The target is a DUF4291 domain-containing protein from Paenibacillus, possibly a single domain of it. Its binding site spans helices, strands and loops, mixing aromatic side chains with charged ones.

Target sequence: MKRVPTYKGFYAKYTDRYVTVYQAFNHLIADEIMDKKTFGPSFKLDRMTWIKPSFLWMMHRSGWGSKNDQERILSIDLSREGFDYILSKAVLTKYKPKIHGSSAEWKAMLSESDVVCQWDPDRDIYGNKLDRRAIQLGLRGEAVQKYVNDWIHTINDITDMVHDCKRQISHGSFNSDLLPVEREYHTN

Starting nanobody: QVQLVESGGGMVQPGGSLRLSCAASGFTFDDYYMSWVRRAPGKGPEWVSTISQTGVLISYADSVKGRFTISRDNAKNTLYLQMNSLKPEDTALYYCTAAEDDTSNSGGLAADYWGQGTQVTVSS

Modelled complex:
């Protein structure tokens, strides 16, 4: 088992070739994705979209699929090359003087980037904050195009599994083997 | 207790202007993406605009680009929407919303917190 430094690392499910990320959508968008095996017209390519490697952060964000426009949870396997490219281009959504230098330089980088990121506390199954961090990656512009057309390998609708997990947690009978096996992420 | 309280709505003639405000309390305003969402009579909600935590990432629905300006004042925990060149089609209840990211690619409706809304009516 690997540990993640509080704000310098994150956990993900991955192999040598693929990294799993999560997105939550309403039923219309998700139905189009699952029917066409790619993003349909209800998804807006000219808008930023966020991908999340942490399953439990996605559960926190979506309320285990109970929140408006978050009713469907998709597991999306990306090529390692695509995911590592995303990481290499990410600009923090908050100014950090030690990383960015001046605020003006940071604002210029952020405004010009197709990829942004933010760090949040990761979550346990009860929604409590953990010491380890979760990364959220925002894609727009050309990065969305490559994500949709080039980097996605597999899309699975895991909504039923999410509901099963939540039901087990609520009844005090949760089988932790249902959780994706995540480990500290290292680029190739 | 989280609160988002919109104000500044009212009646205006086509071509007129209004400025909406949203006062936020009960959460760390600077950590949230803020959005405006509107609901026209008899219609579902429509995302209008989103502004990032520091105000440097801003997006607009096509229907309002060039006419509306979103801004925020983090010292006052307040979100704003300047609405110019108003059209009858802009008539709606306008909600202030907050989320921990840019409300997803489903049009900005996946917010954690919602205000009660302020009515904007544009008519002759």
């Amino acid at each position: 088992m690997k540990r993640v430094p509080t704000y310098k690392g994150f956990y993900a499910k991955y192999t040598d070739r693929y990294v799993t990320v999560y997105q939550a959508f309403n039923h219309l968008i998700a139905d189009e994705i699952m029917d066409k095996k790619t993003f349909g017209p209800s998804f807006k390519l000219d808008r930023m979209t966020w991908i999340k490697p942490s399953f439990l952060w996605m559960m926190h964000r979506s309320g285990w699929g109970s929140k408006n426009d978050q009713e469907r949870i998709l597991s999306i396997d990306l090529s390692r090359e695509g995911f590592d490219y995303i990481l290499s281009k990410a600009v923090l959504t908050k100014y950090k003087p030690k990383i960015h230098g001046s605020s003006a330089e940071w604002k210029a980088m952020l405004s010009e980037s197709d990829v942004v990121c933010q760090w949040d506390p990761d979550r346990d199954i009860y929604g409590n904050k953990l010491d380890r961090r979760a990364i959220q990656l925002g894609l727009r512009g050309e990065a969305v195009q490559k994500y949709v057309n080039d980097w996605i390998h597999t899309i699975n609708d895991i909504t039923d599994m999410v509901h099963d997990c939540k039901r087990q947690i609520s009844h005090g009978s949760f089988n932790s083997d249902l959780l994706p096996v995540e480990r500290e992420y290292h680029t190739n | 207790q989280v609160q988002l309280v919109e104000s500044g709505g009212g009646m205006v003639q086509p071509g007129g202007s209004l400025r909406l405000s949203c006062a936020a309390s009960g959460f760390t305003f600077d950590d949230y993406y803020m959005s405006w969402v509107r609901r026209a009579p008899g219609k579902g909600p429509e995302w209008v605009s989103t502004i990032s935590q520091t105000g440097v990432l801003i997006s607009y629905a096509d229907s309002v680009k060039g006419r509306f300006t979103i801004s925020r004042d983090n010292a006052k925990n307040t979100l704003y929407l300047q609405m110019n060149s108003l059209k009858p089609e802009d008539t709606a209840l306008y909600y202030c919303t907050a989320a921990e990211d840019d409300t997803s690619n489903s049009g900005g409706l996946a917010a954690d917190y919602w205000g009660q809304g302020t009515q904007v009516t544009v008519s002759s």

Every structure and binding effect described here is computed, not measured. Residues are numbered sequentially along each chain, not by an antibody scheme. All substitutions are in the nanobody, and each trial is compared with the reference, the best design so far.

## Trial 1: V56A, L57R, G107L, L109V

Q: In CDR2, V56 rests against target W106, K107 and L110, and L57 against L110. In CDR3, G107 has no lasting partner and L109 touches target D69. What do V56A, L57R, G107L and L109V do?

A: They are predicted to destabilize the complex greatly. A56 keeps only target W106, while R57 reaches target M48 but sits near R140. Lost packing and charge repulsion may both contribute.

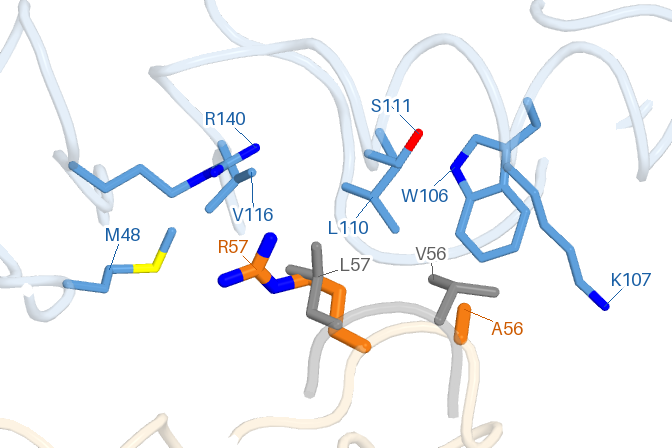
L57R and V56A near target W106, L110 and R140, with old side chains gray, new ones orange and target residues blue. Here and below, any dashes link polar atoms that lie close in one sampled model; the text follows the consensus of the predictions, so the two can differ.

## Trial 2: D31S, D102Y, N105Y, S106D

Q: D31 in CDR1 pairs with target K94. In CDR3, D102 meets target W50, N105 meets target F43 and T49, and S106 only grazes the surface. How do D31S, D102Y, N105Y and S106D fare?

A: This variant is far less likely to bind, by the model. Both tyrosines add contacts, but the salt bridge to target K94 disappears. That loss or the extra bulk could be responsible.

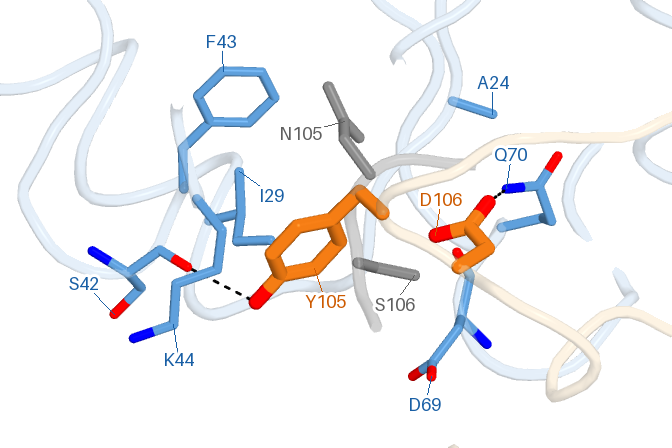
N105Y and S106D with target I29, F43, K44 and D69.

## Trial 3: D101E

Q: D101 in CDR3 lies against target W50 and forms salt bridges with K52 and R61. Does D101E matter?

A: Predicted binding is about the same. Glutamate keeps these contacts, suggesting that either acid fits.

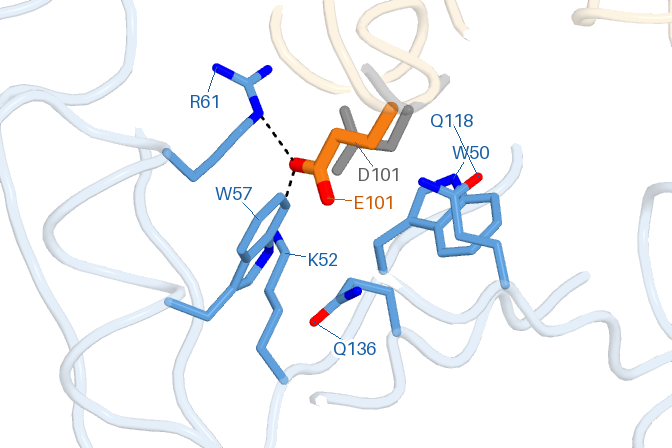
D101E with target W50, K52 and R61.

## Trial 4: V56Q

Q: V56 leans on the target helix carrying W106, K107 and L110. What about the longer, polar V56Q?

A: It is predicted to stabilize the complex and becomes the reference. Glutamine touches the same residues, while binder L57 gains target M48 and binder K65 pairs with target D46. The benefit may therefore be indirect.

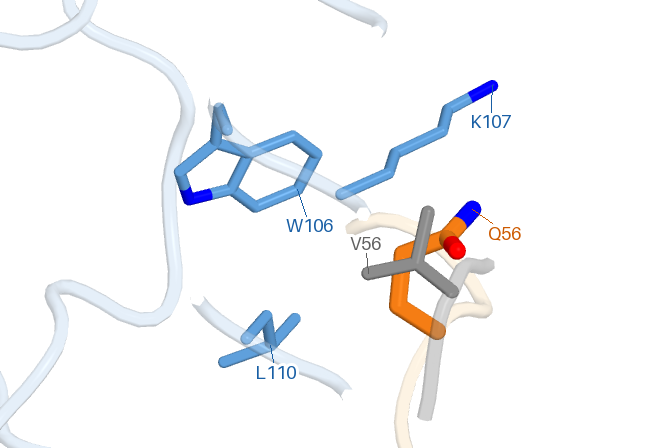
V56Q with target W106, K107 and L110.

## Trial 5: D31K, T54L, D102M, L109H

Q: D31 pairs with target K94, and T54 in CDR2 touches target K94 and W106. D102 and L109 meet target W50 and D69, respectively. What follows from D31K, T54L, D102M and L109H?

A: A much weaker binder is expected. K31 trades a salt bridge for a position near the like-charged target K129, and L54 and H109 lose packing. These losses probably outweigh M102's added contact with target M48.

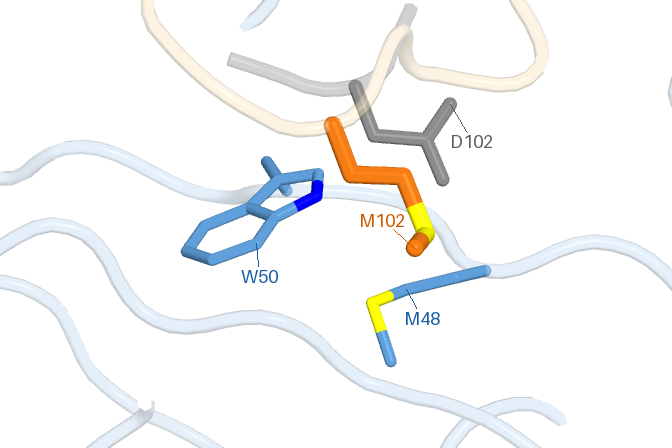
D102M with target M48 and W50.

## Trial 6: N105Q

Q: N105 now touches target F43, K44 and R47, hydrogen-bonding to the backbone of the latter two. What does lengthening it with N105Q do?

A: The model finds binding about as likely as before. Glutamine loses target R47 but keeps F43 and K44, which apparently suffices.

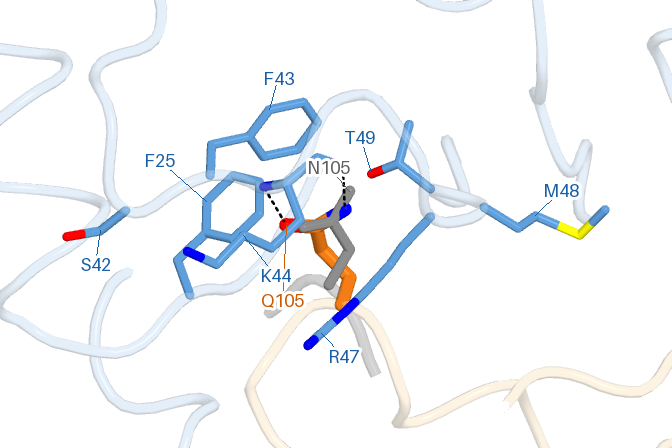
N105Q with target F43, K44 and R47.

## Trial 7: L109F

Q: L109 holds target D69 through packing and a backbone hydrogen bond. How does the aromatic L109F compare?

A: It is predicted to destabilize the complex. The hydrogen bond survives but the packing goes, as does binder G108's bond to target D69. The ring probably fits this loop less well.

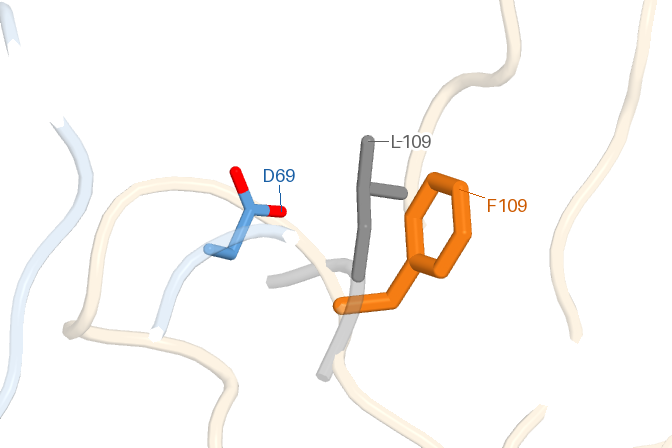
L109F with target D69.

## Trial 8: D102V, S104Q, G107H, D112M

Q: In CDR3, D102 touches target W50, S104's backbone bonds to target R47, G107 skims the surface and D112 pairs with target K67. What happens with D102V, S104Q, G107H and D112M?

A: Binding becomes far less likely, by the model. Q104 and H107 gain contacts, but V102 no longer lies against target W50 and the K67 salt bridge is gone. Removing the two acids is a plausible cause.

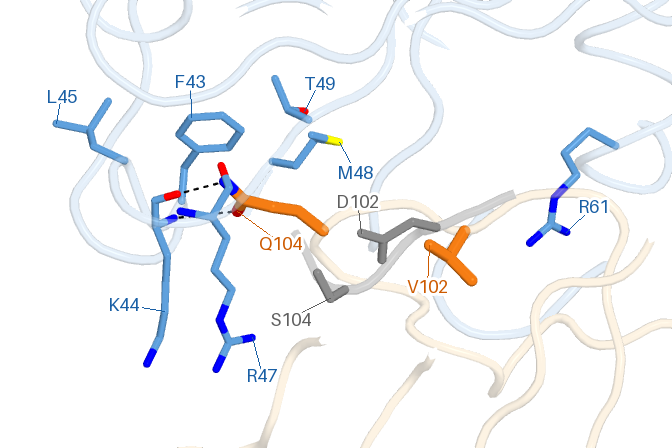
S104Q and D102V with target F43, K44, R47 and M48.

## Trial 9: S106V

Q: S106 sits against target F25 and hydrogen-bonds to N26 and Q70. Does removing its hydroxyl with S106V matter?

A: Predicted stability is essentially unchanged. Valine keeps target F25 without either bond, so those bonds seem dispensable.

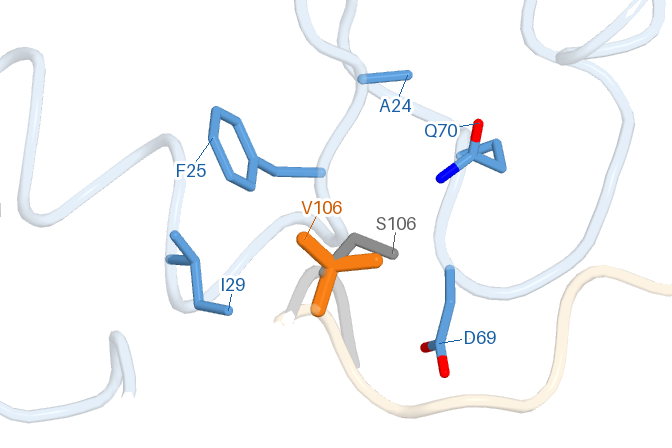
S106V with target F25 and Q70.

## Trial 10: Q56L, D101Q, G108H, A110W

Q: Q56 lies on the target helix, D101 pairs with target K52 and R61, and the backbones of CDR3's G108 and A110 bond to target D69 and R61, respectively. What do Q56L, D101Q, G108H and A110W bring?

A: The variant is expected to be a weaker binder. L56 keeps the helix contacts, but neutral Q101 replaces the salt bridges with a hydrogen bond to target K52, and W110 loses its backbone bond. The missing charge is one likely contributor.

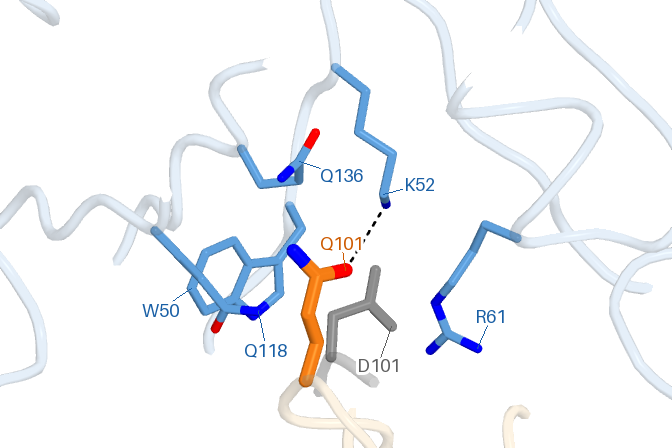
D101Q with target W50, K52, R61 and Q136.

## Trial 11: N105G

Q: N105 uses its side chain to engage the target loop at F43, K44 and R47. What if N105G removes it?

A: The model rates this variant more likely to bind, and it becomes the reference, retaining Q56. G105 bonds backbone to backbone with target K44 and M48. Glycine's small size and flexibility may let the main chains approach each other.

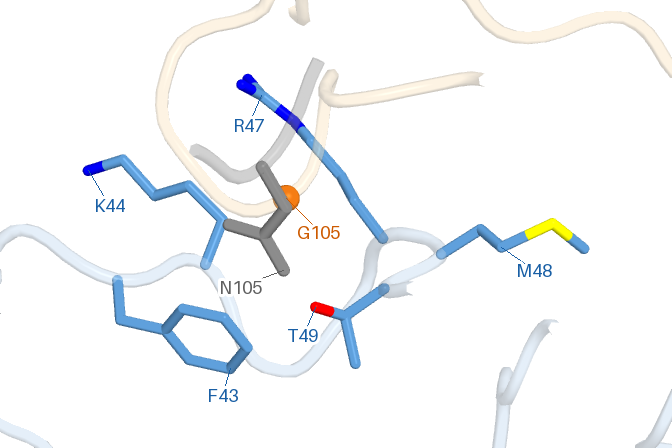
N105G with target F43, K44, R47 and M48.

## Trial 12: L57D, A99F, E100K, D101W

Q: L57 touches target L110 and V116. In CDR3, A99 brushes target R61, E100 bonds to target H60 and Q118 near the acidic D120, and D101 pairs with target K52 and R61. How do L57D, A99F, E100K and D101W fare?

A: A large destabilization is predicted, and the nanobody shifts position. D57 and K100 form salt bridges with target R140 and D120, respectively, but W101 cannot pair with K52 or R61. Replacing that acid with a bulky ring may drive the shift.

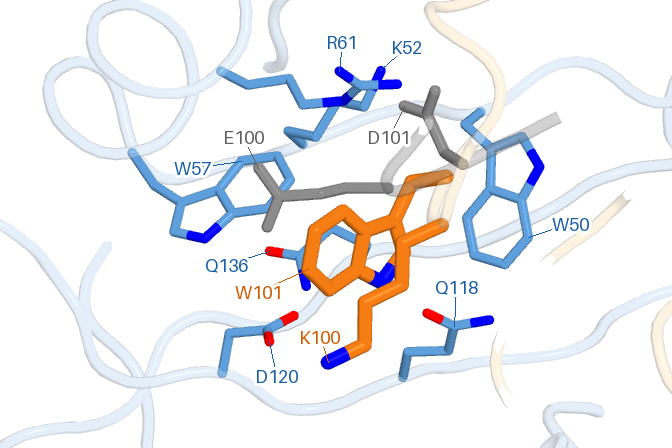
D101W and E100K with target W50, K52, R61 and D120.

## Trial 13: Y33W, T54E, Q56V, E100K

Q: Y33 in CDR1 contacts target W50 and Q118, T54 touches target K94 and W106, Q56 lies on the helix, and E100 sits near target D120. What do Y33W, T54E, Q56V and E100K do?

A: Together they are predicted to stabilize the complex, giving a new reference. W33 adds target M48 and T93, E54 bonds to the backbone of target Y95, and V56 adds target S111. K100 loses the bond to target H60 but removes the like-charge pairing with D120. Broader packing and less repulsion may both help, though no substitution can be credited alone.

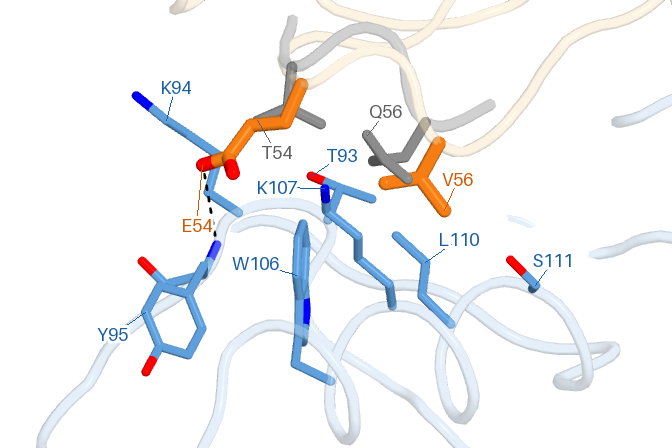
Q56V and T54E with target K94, Y95, W106 and S111.

## Trial 14: G105Y

Q: G105 bonds to the backbone of target K44 and M48. What is the effect of G105Y?

A: A weaker binder is expected. Tyrosine touches target F25, M48 and T49, but both backbone bonds vanish, probably because the ring holds the chains apart.

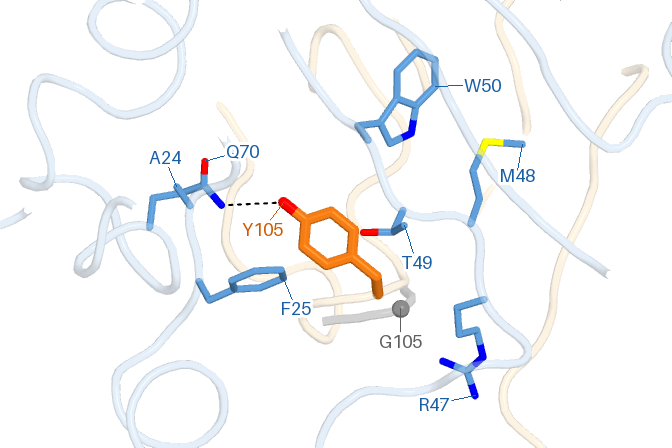
G105Y with target F25, M48 and T49.

## Trial 15: K100Q

Q: K100 bonds to target Q118 through its backbone. Does neutralizing it with K100Q matter?

A: Predicted binding stays level, so the reference keeps lysine. Glutamine retains the bond and touches target R61, suggesting that a positive charge is unnecessary here.

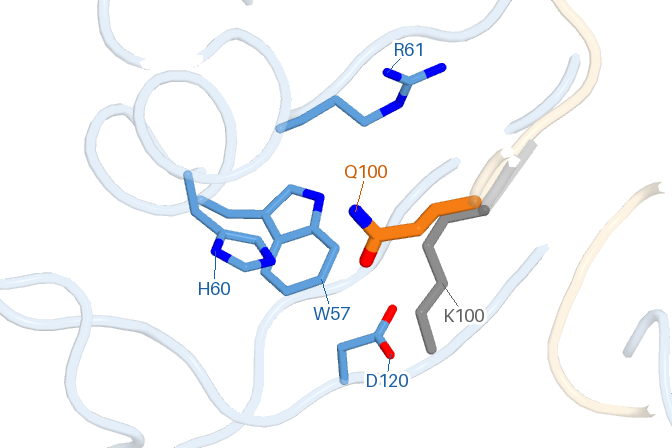
K100Q with target H60, R61 and D120.

## What the predictions favor

The best design comes from trial 13 and is expected to be a far stronger binder than the start. It carries Y33W, T54E, E100K and N105G, with position 56 back at valine.

Final nanobody: QVQLVESGGGMVQPGGSLRLSCAASGFTFDDYWMSWVRRAPGKGPEWVSTISQEGVLISYADSVKGRFTISRDNAKNTLYLQMNSLKPEDTALYYCTAAKDDTSGSGGLAADYWGQGTQVTVSS

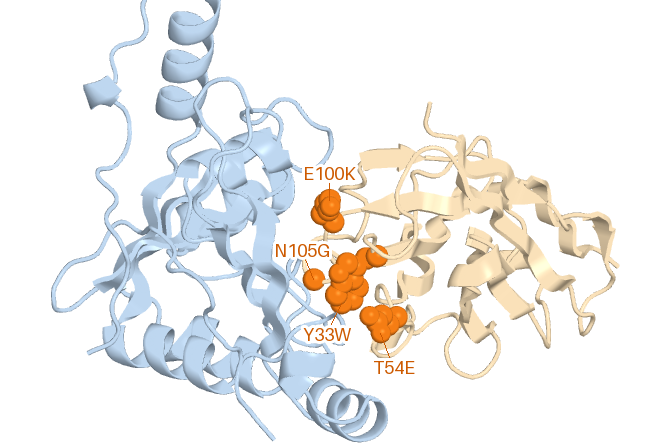
The final complex, with the target pale blue, the binder pale orange and side chains that differ from the start as orange spheres.

In CDR3, the predictions favor either acid at 101, facing target K52 and R61, and glycine at 105 for backbone pairing with target K44 and M48. Leucine is preferred to phenylalanine at 109. Position 100 accepts lysine or glutamine, and 106 serine or valine. In CDR2, valine or glutamine at 56 covers the target helix, with glutamine ahead when tested alone.

Evidence from grouped substitutions is less certain. It favors tryptophan at 33 against target M48 and W50, glutamate at 54 beside target K94 and Y95, and leucine at 57 on target L110. It also supports keeping aspartates at 31, 102 and 112, facing target K94, W50 and K67.

The predictions argue against aromatic bulk at 105 and 109, positive charges at 31 and 57, and giving up established salt bridges for extra surface contact.